Editing a minibinder against a Peptostreptococcus URO-D domain protein

The target is a uroporphyrinogen decarboxylase (URO-D) domain-containing protein from Peptostreptococcus.

Target sequence: MPDKIDYLFCPNKQTPSLYESDTLKNTNKDPYFDVETISRLALEIKEVKKDKFCQLPFCHTLEAESFGSRIESDSYGIRINSPVLSKVEDLIDNISSPMESPRITRVKDSISILKNDDLQVIYELSGPFTILNGLLDSTTVYKGLVKKKQVMAIVLDLLKDHLINFSKDLIDLGVDIISISDSPVDISIVGPEKVKYIYDNFTREFFMELLKIADGKCLIYMCPKMARSLEEVGLIDLKRVNSLMNDYLSLKPAPRYIVTGACISRRNTDIGTRNLMQVESLK

Starting binder: DDDDRLARFNPIFRAFIDDLYHHHHHNAYFRRHYDKFAKFFRFFIDGLDNDDDDRLADLLRDFIR

Predicted starting complex, target first:
């Protein structure tokens, strides 16, 4: 287990806020929609952090938006505006559509620009409960997890298929790392029984399918909160990786197992850093 | 119904969930008090398991105070 990998700042690194960026100061184009601005911002952040990777899409709203979530942005970033559905049963019709939106198209185009420039790209993928919290009030989501397990299992299976299909697109575009997080269902929030339920109805099969389609072309990274939750209930085993982080994350072919460690967006990017773990099993 | 009675706390849930993703400026208050908020959300979920929506609403009010 990563020893209490906190999401704490790396005190020796500065990252410009999206709205204090030199890129953003020189344009009035929308940094969440305009392809050139997205690409330039991703590169700027990489350079400021002295990172090897550009990270997209700067938010956890893209997937939810594709299912109809209302999004707002301001000088502090981009977020979910308000719920658009009133009950869990509404999700089945809403999620049955393909995962498509104008902003997904723009992000995919931005990835292609970065890859055409031989840059390495991390995509930060949102998990199913992050998506659900973008479509419903949070109290409705958690009540659904407790009281509507049959409906929820159907929803989770549909989201799994959509997220796998989206991940295929990302891998085909040349994304080097897919990092997945779903912090609203961390074990400290939902408890071990609910973590086990989500694992059985989404997480295990999702990662097995994701590793299969990645097939050494893309490294699969698990958020530390997810890894800690799964290890705590005995569903995965972790082993330390004794390699320099930047070298290991850049391996070609990528490891054919799940890698985890500090939060991908907040990790210490110093060249000598070795804080990675391998997920040895999905039980 | 029970969802309507608990709806007034959705802004607090939203703020905490947003902070989990380390947006623009970390809300240091939520991070310093993560265990307290996570424990309180656990009580919310346990209350739903026991069909004790009135008790859960009382606990959420007390927590925010």
């Amino acid at each position: 287990m990563p020893d209490k990998i906190d999401y704490l700042f790396c005190p020796n690194k500065q990252t410009p806020s999206l709205y204090e960026s030199d890129t953003l100061k020189n344009t009035n184009k929308d940094p969440y929609f305009d392809v050139e601005t997205i690409s330039r911002l991703a590169l700027e952040i990489k350079e400021v952090k002295k990172d090897k990777f550009c990270q997209l899409p700067f938010c956890h709203t893209l997937e939810a938006e594709s299912f109809g979530s209302r999004i707002e942005s301001d000088s502090y970033g981009i977020r979910i505006n308000s719920p658009v559905l009133s009950k869990v049963e509404d999700l089945i019709d809403n999620i049955s559509s393909p995962m498509e939106s104008p902003r997904i198209t723009r992000v995919k185009d931005s990835i292609s620009i970065l890859k055409n420039d031989d840059l390495q790209v991390i995509y930060e993928l949102s998990g199913p409960f992050t998506i659900l919290n973008g479509l419903l009030d949070s109290t409705t989501v958690y009540k659904g997890l407790v009281k509507k397990k049959q409906v929820m299992a159907i929803v989770l299976d549909l989201l799994k298929d959509h997220l796998i299909n989206f991940s295929k697109d990302l891998i085909d575009l040349g994304v080097d790392i897919i990092s997945i997080s779903d912090s609203p269902v961390d074990i400290s929030i939902v408890g071990p029984e609910k973590v086990k339920y989500i694992y059985d109805n989404f997480t295990r099969e999702f990662f097995m399918e994701l590793l299969k389609i990645a097939d050494g072309k893309c490294l699969i990274y698990m958020c530390p909160k997810m890894a800690r939750s799964l290890e705590e209930v005995g569903l995965i085993d972790l082993k330390r990786v004794n390699s320099l982080m930047n070298d290991y994350l850049s391996l070609k072919p990528a490891p054919r197992y799940i890698v985890t460690g500090a939060c991908i967006s907040r990790r210490n990017t110093d060249i000598g850093t070795r804080n990675l773990m391998q997920v040895e099993s999905l039980k | 119904d029970d969802d309507d009675r608990l709806a007034r706390f959705n802004p607090i849930f939203r703020a905490f969930i947003d902070d989990l993703y380390h947006h623009h400026h970390h809300n240091a208050y939520f991070r310093r008090h993560y265990d307290k908020f996570a424990k309180f959300f656990r009580f919310f979920i346990d209350g739903l398991d026991n069909d004790d929506d009135d008790r859960l609403a009382d606990l959420l009010r007390d927590f925010i105070r």

All structures and binding outcomes here are computed predictions, untested by experiment.

Q: Round 1 applies I17H/D18E to the binder's first helix, where Ile17 rests on target Pro184 and Asp18 has no lasting contact. Is complex formation predicted to be favoured or disfavoured?

A: Favoured, and this variant becomes the baseline. His17 keeps the Pro184 contact and hydrogen-bonds to target Tyr142, while Glu18 hydrogen-bonds to target His60. A polar ring and a longer acid probably reach partners their predecessors could not, though either edit might account for the gain.

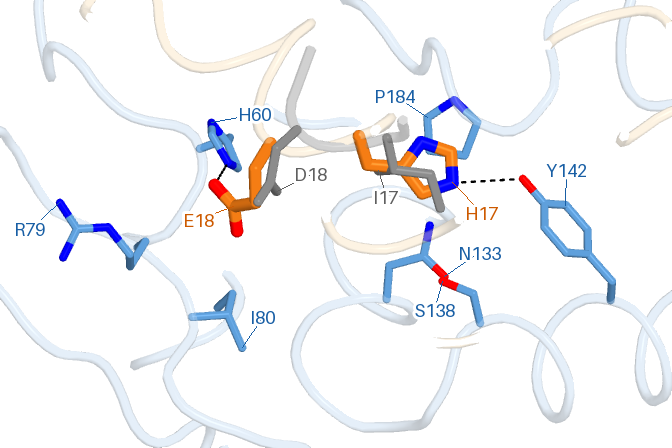
I17H/D18E near target His60, Tyr142 and Pro184, with old side chains gray, new ones orange and target residues blue. Each close-up shows one of several predicted models, with close polar atoms joined by dashes; some don't hold up in repeat predictions, and the text doesn't count them.

Q: Round 2 tries H17L/H23G/L48D. Binder His17 touches target Tyr142 and Pro184, His23 grazes target Thr15, and Leu48, in the second helix, lies against target Tyr142, Lys143 and Val146. Is the variant predicted to bind less well than the baseline?

A: Yes, far less well, and no reliable complex emerges. Leucine cannot make the His17 hydrogen bond, and aspartate puts charge on a partly nonpolar patch. Either could contribute.

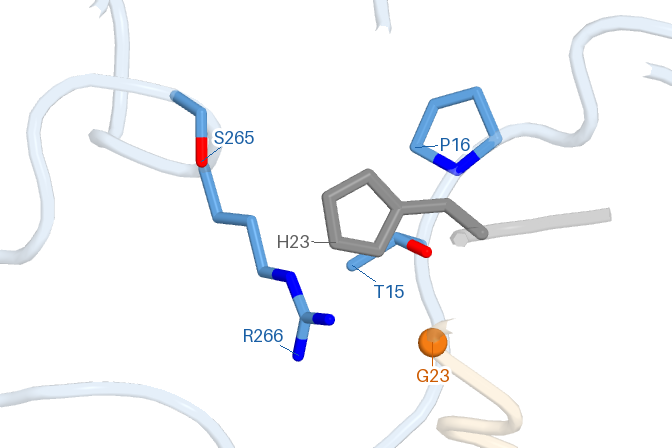
H23G overlaid on the baseline pose, near target Thr15 and Pro16.

Q: Round 3 tries I45M in the second helix, where binder Ile45 sits against target Tyr142, Ile189 and Val190. True or false: this costs some predicted binding.

A: False; it stays about level, and the baseline stands. Met45 keeps Tyr142 and Val190 but leaves Ile189. This hydrophobic patch apparently accepts a flexible chain as well as a branched one.

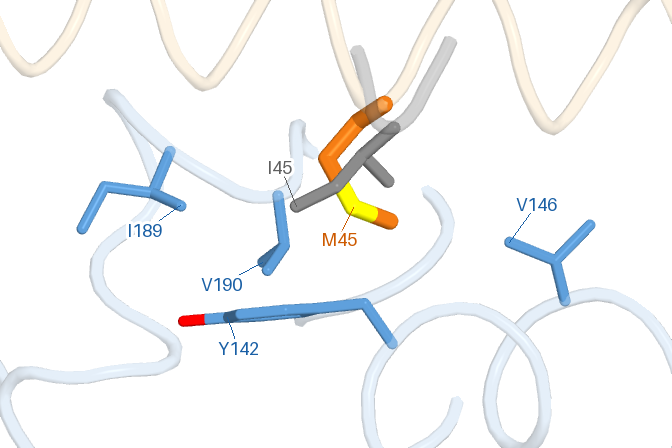
I45M beside target Tyr142, Ile189 and Val190.

Q: Round 4 tries F13H/H26G. Binder Phe13, in the first helix, covers target Ser138, Thr139 and Tyr142, while loop residue His26 has no persistent partner. Could you say whether the change is favourable for predicted binding?

A: Unfavourable, so it is dropped. The binder shifts, leaving His13 only brushing target Ile80 and Asn133, and Gly26 without a partner. Binder Asp3 and Asn10 lose their bonds to target Lys143 and Asp137, respectively. Phe13 may anchor the helix, although the loop edit could also matter.

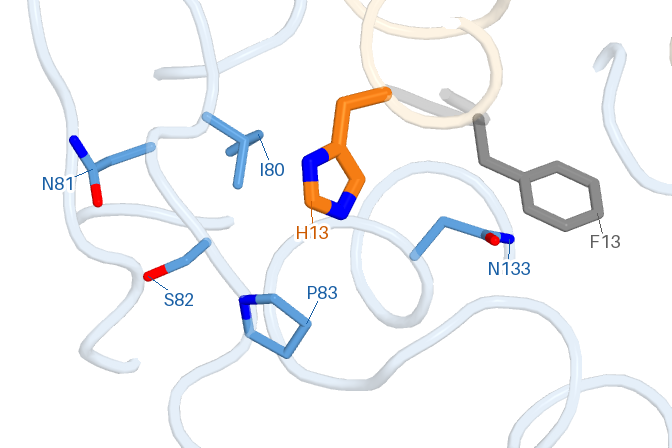
F13H near target Ile80 and Asn133, with the old binder superimposed on the new pose.

Q: Round 5 tries H17F. Binder His17 hydrogen-bonds to target Tyr142 and leans on target Pro184. What consequence does the edit have for predicted binding?

A: It becomes stronger, and Phe17 enters the baseline. The new ring nestles among target Tyr142, Pro184 and Ile189. Filling this hydrophobic site seems worth more than the hydrogen bond it replaces.

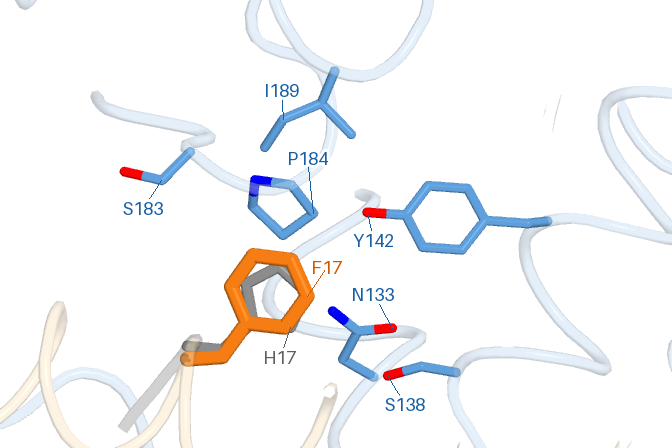
H17F among target Tyr142, Pro184 and Ile189.

Q: Round 6 tries H26E/D35P. Binder His26 now skims target Tyr76, and Asp35, in the second helix, makes no regular contact. Do the predictions favour or disfavour complex formation?

A: They strongly disfavour it, yielding no dependable pose, and both edits are discarded. The old contacts explain little. Proline lacks the backbone hydrogen that helices use, so it may distort the second helix, but it is not tested alone.

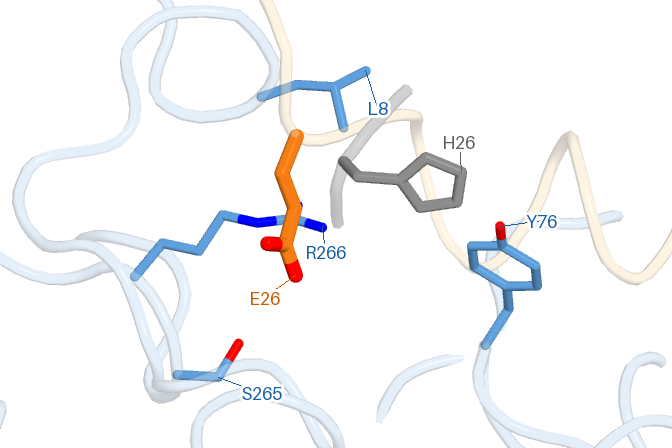
H26E overlaid on the baseline pose, near target Tyr76 and Arg266.

Q: Round 7 tries F17L/H25S/R31W. Binder Phe17 meets target Tyr142, Pro184 and Ile189, loop residue His25 has no stable contact, and Arg31, in the second helix, lies near the similarly charged target Arg266. Is this variant expected to bind less well than the baseline?

A: Yes, less well, so the baseline stays. Leu17 touches target Asn133 and Pro184 but misses Tyr142 and Ile189. Ser25 and Trp31 make only glancing contacts. Leucine plausibly underfills the site, though the three effects cannot be separated.

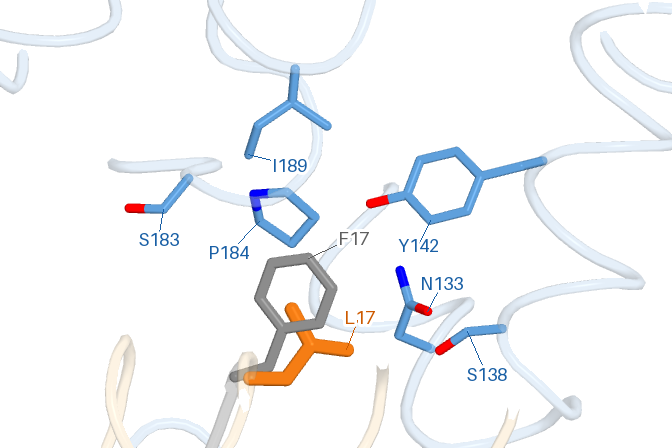
F17L among target Asn133, Tyr142, Pro184 and Ile189.

Q: Round 8 tries R42L. Binder Arg42, in the second helix, lies along target Ile189 and Gly191. True or false: the edit loses predicted binding.

A: True, and heavily: no convincing complex is modelled, so Arg42 stays. With no salt bridge to lose, the contacts leave the size of the drop unexplained. Arginine's long stem may cover this surface while its charged tip stays in water, an arrangement leucine cannot copy.

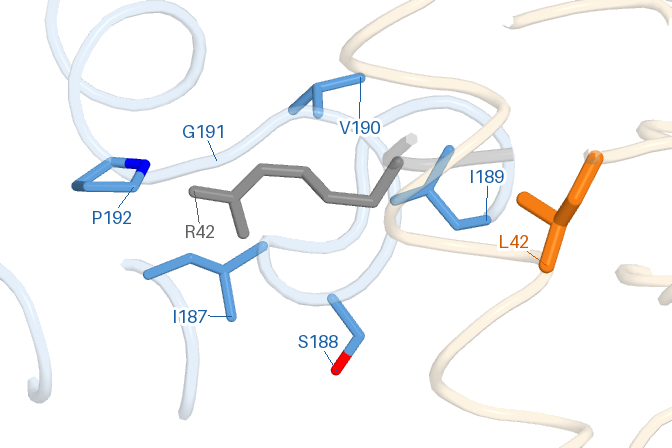
R42L overlaid on the baseline pose, beside target Ile189, Val190 and Gly191.

Q: Round 9 tries A7L/F17L/L48F. Binder Ala7, in the first helix, just reaches target Thr139. Phe17 occupies its site between target Tyr142, Pro184 and Ile189, and Leu48 touches target Tyr142 and Lys143. Is this change favourable for predicted binding?

A: No, very unfavourable, and without a trustworthy pose the edits are set aside. Extra bulk at 7 or 48 could crowd the target, and the ring at 17 is gone. No single edit can be blamed.

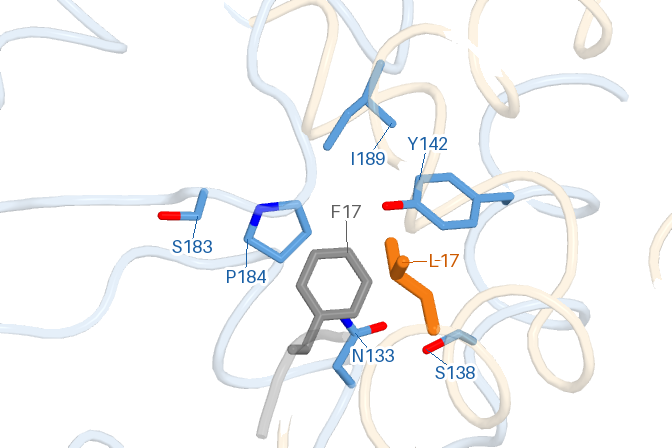
F17L overlaid on the baseline pose, near target Tyr142, Pro184 and Ile189.

Q: Round 10 tries Y21R/H23G/H26D. Binder Tyr21, in the first helix, contacts target His60, Thr130 and Pro184. His23 lies against target Phe58 and Cys59, with hydrogen bonds to Thr15 and Cys59, and His26 skims target Tyr76. What happens to predicted binding?

A: It weakens, and the baseline is kept. The binder moves, with Arg21 grazing target Asn12, Gly23 grazing target Lys13, and Asp26 unpaired. Losing the tyrosine ring is a plausible cause, but the other edits cloud the comparison.

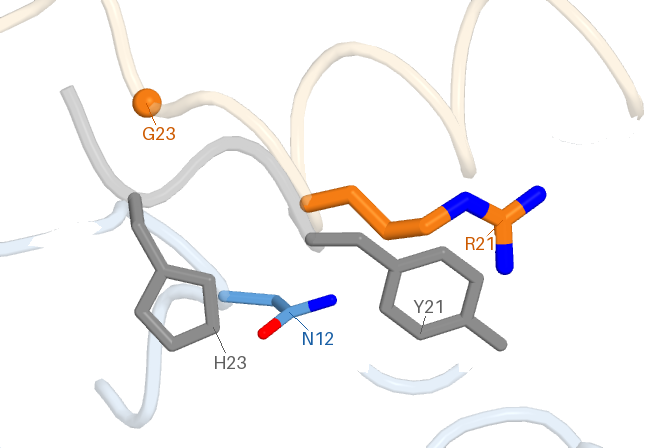
H23G/Y21R near target Asn12, with the old binder superimposed on the new pose.

Q: Round 11 tries D3Q/L6A early in the first helix. Binder Asp3 forms a salt bridge with target Lys143, and Leu6 lightly touches target Thr139 and Lys143. Is modelled complex formation favoured or disfavoured?

A: Neither; it is essentially unaffected, and the edits are not kept. Gln3 gives up the salt bridge, and both new residues merely brush the target. A charge pair at the rim may add little because water competes for both partners.

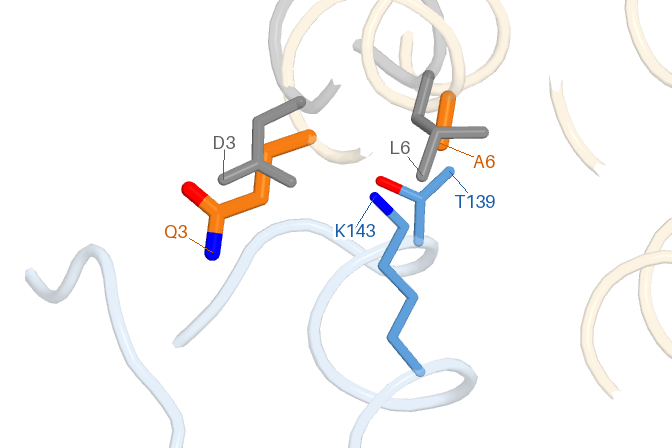
D3Q/L6A beside target Thr139 and Lys143.

Q: Round 12 tries R14N. Binder Arg14, in the first helix, forms a salt bridge with target Asp137. Does the variant bind less well than the baseline in the prediction?

A: Yes, less well, so Arg14 remains. Asn14 only grazes target Ser138, and binder His23 loses its packing against target Phe58 and Cys59. A short, neutral amide probably lacks the reach and charge to engage Asp137.

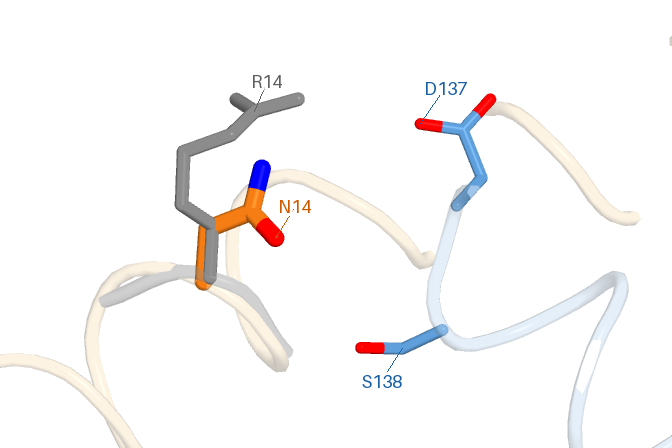
R14N beside target Asp137 and Ser138.

Q: Round 13 tries F17H/F44W/L48E. Binder Phe17 contacts target Tyr142, Pro184 and Ile189. In the second helix, Phe44 rests on target Thr139, and Leu48 on target Tyr142 and Lys143. True or false: the binder is expected to lose some binding.

A: True, a great deal, with no credible pose, so the baseline holds. Histidine at 17 reverses an earlier gain but has supported a complex before. The bulkier Trp44 or charged Glu48 therefore probably adds to the damage.

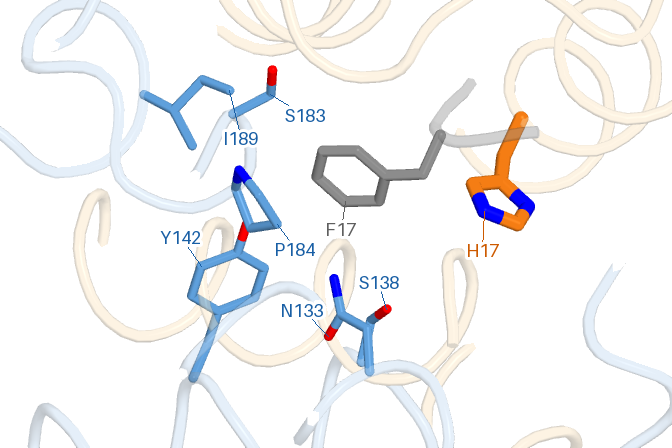
F17H overlaid on the baseline pose, near target Tyr142, Pro184 and Ile189.

Q: Round 14 tries R55K. Binder Arg55, in the third helix, has no sustained contact with the target. Would you call the edit favourable for predicted binding?

A: It is neutral and is not adopted. Lys55 also stays clear of the target, and preserving the charge away from the interface presumably changes little.

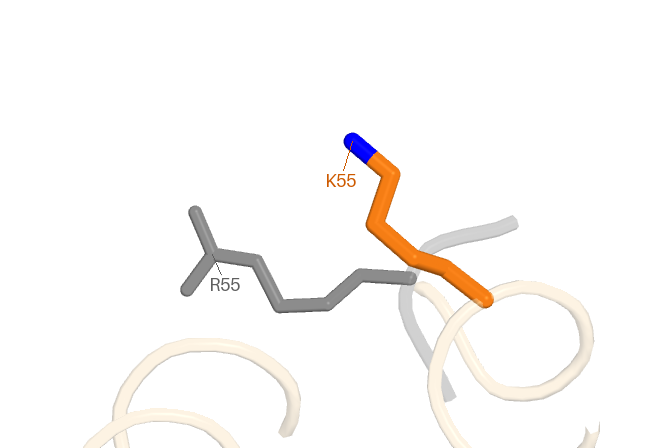
R55K, with no target residue near enough to draw.

Q: Round 15 tries H23G/L48V/D49E. Binder His23 engages target Thr15, Phe58 and Cys59, and Leu48 touches target Tyr142 and Lys143, its backbone bonding to Lys147. Asp49, in the second helix, contacts target Val146 and pairs with Lys194, close to the negative Glu193. What is the consequence for predicted binding?

A: It strengthens, and all three edits are kept. Gly23 only brushes target Lys13, while binder His22 gains contacts with target Ile78 and Arg79. Val48 rests on Lys143. Glu49 retains Val146 and Lys194, takes over the backbone bond to Lys147 and no longer sits near Glu193. Reduced repulsion or a freer loop may help, but Gly23 also appears in poorer variants, so the credit belongs to the combination.

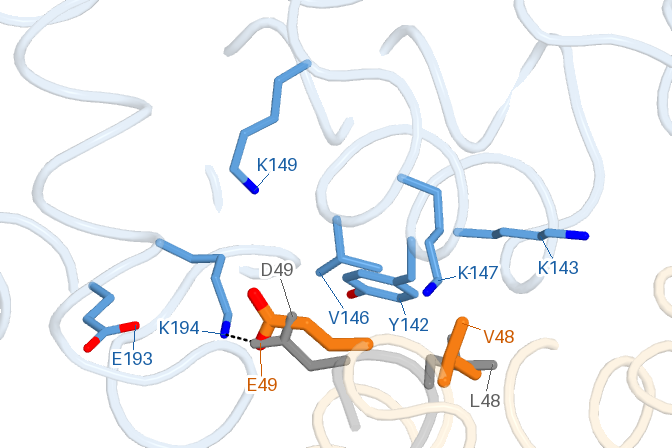
D49E/L48V near target Lys143, Val146, Lys147, Glu193 and Lys194.

The best design overall carries I17F/D18E/H23G/L48V/D49E. Its modelled interface is confident, and it is predicted to bind far better than the start.

Final binder: DDDDRLARFNPIFRAFFEDLYHGHHHNAYFRRHYDKFAKFFRFFIDGVENDDDDRLADLLRDFIR

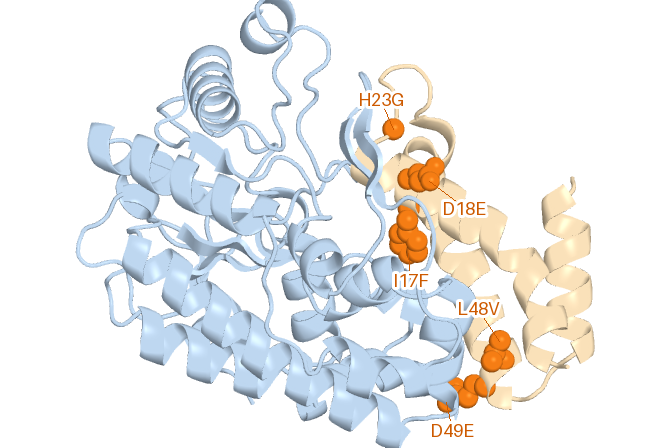
The final complex, with the target pale blue, the binder pale orange and side chains differing from the start as orange spheres.

Against this target, the predictions favour an aromatic face on the binder's first helix. The clearest case is Phe17, against target Tyr142 and Pro184. Phe13 and Tyr21 also seem worth keeping, though each is only changed alongside other residues. Arginine at 14 outperforms asparagine, and binder Asn10 supplies hydrogen bonds to target Asp137 and Thr139.

On the second helix, the predictions favour Arg42 along target Ile189 to Gly191, isoleucine or methionine at 45, a moderately sized aliphatic residue at 48, and an acid at 49 facing target Lys194. Binder positions 3, 6 and 55 tolerate the substitutions tried.

The predictions argue directly against leucine at 42. On the weaker evidence of combined edits, they also discourage leucine at 17, proline at 35, tryptophan at 44, and an acid or phenylalanine at 48.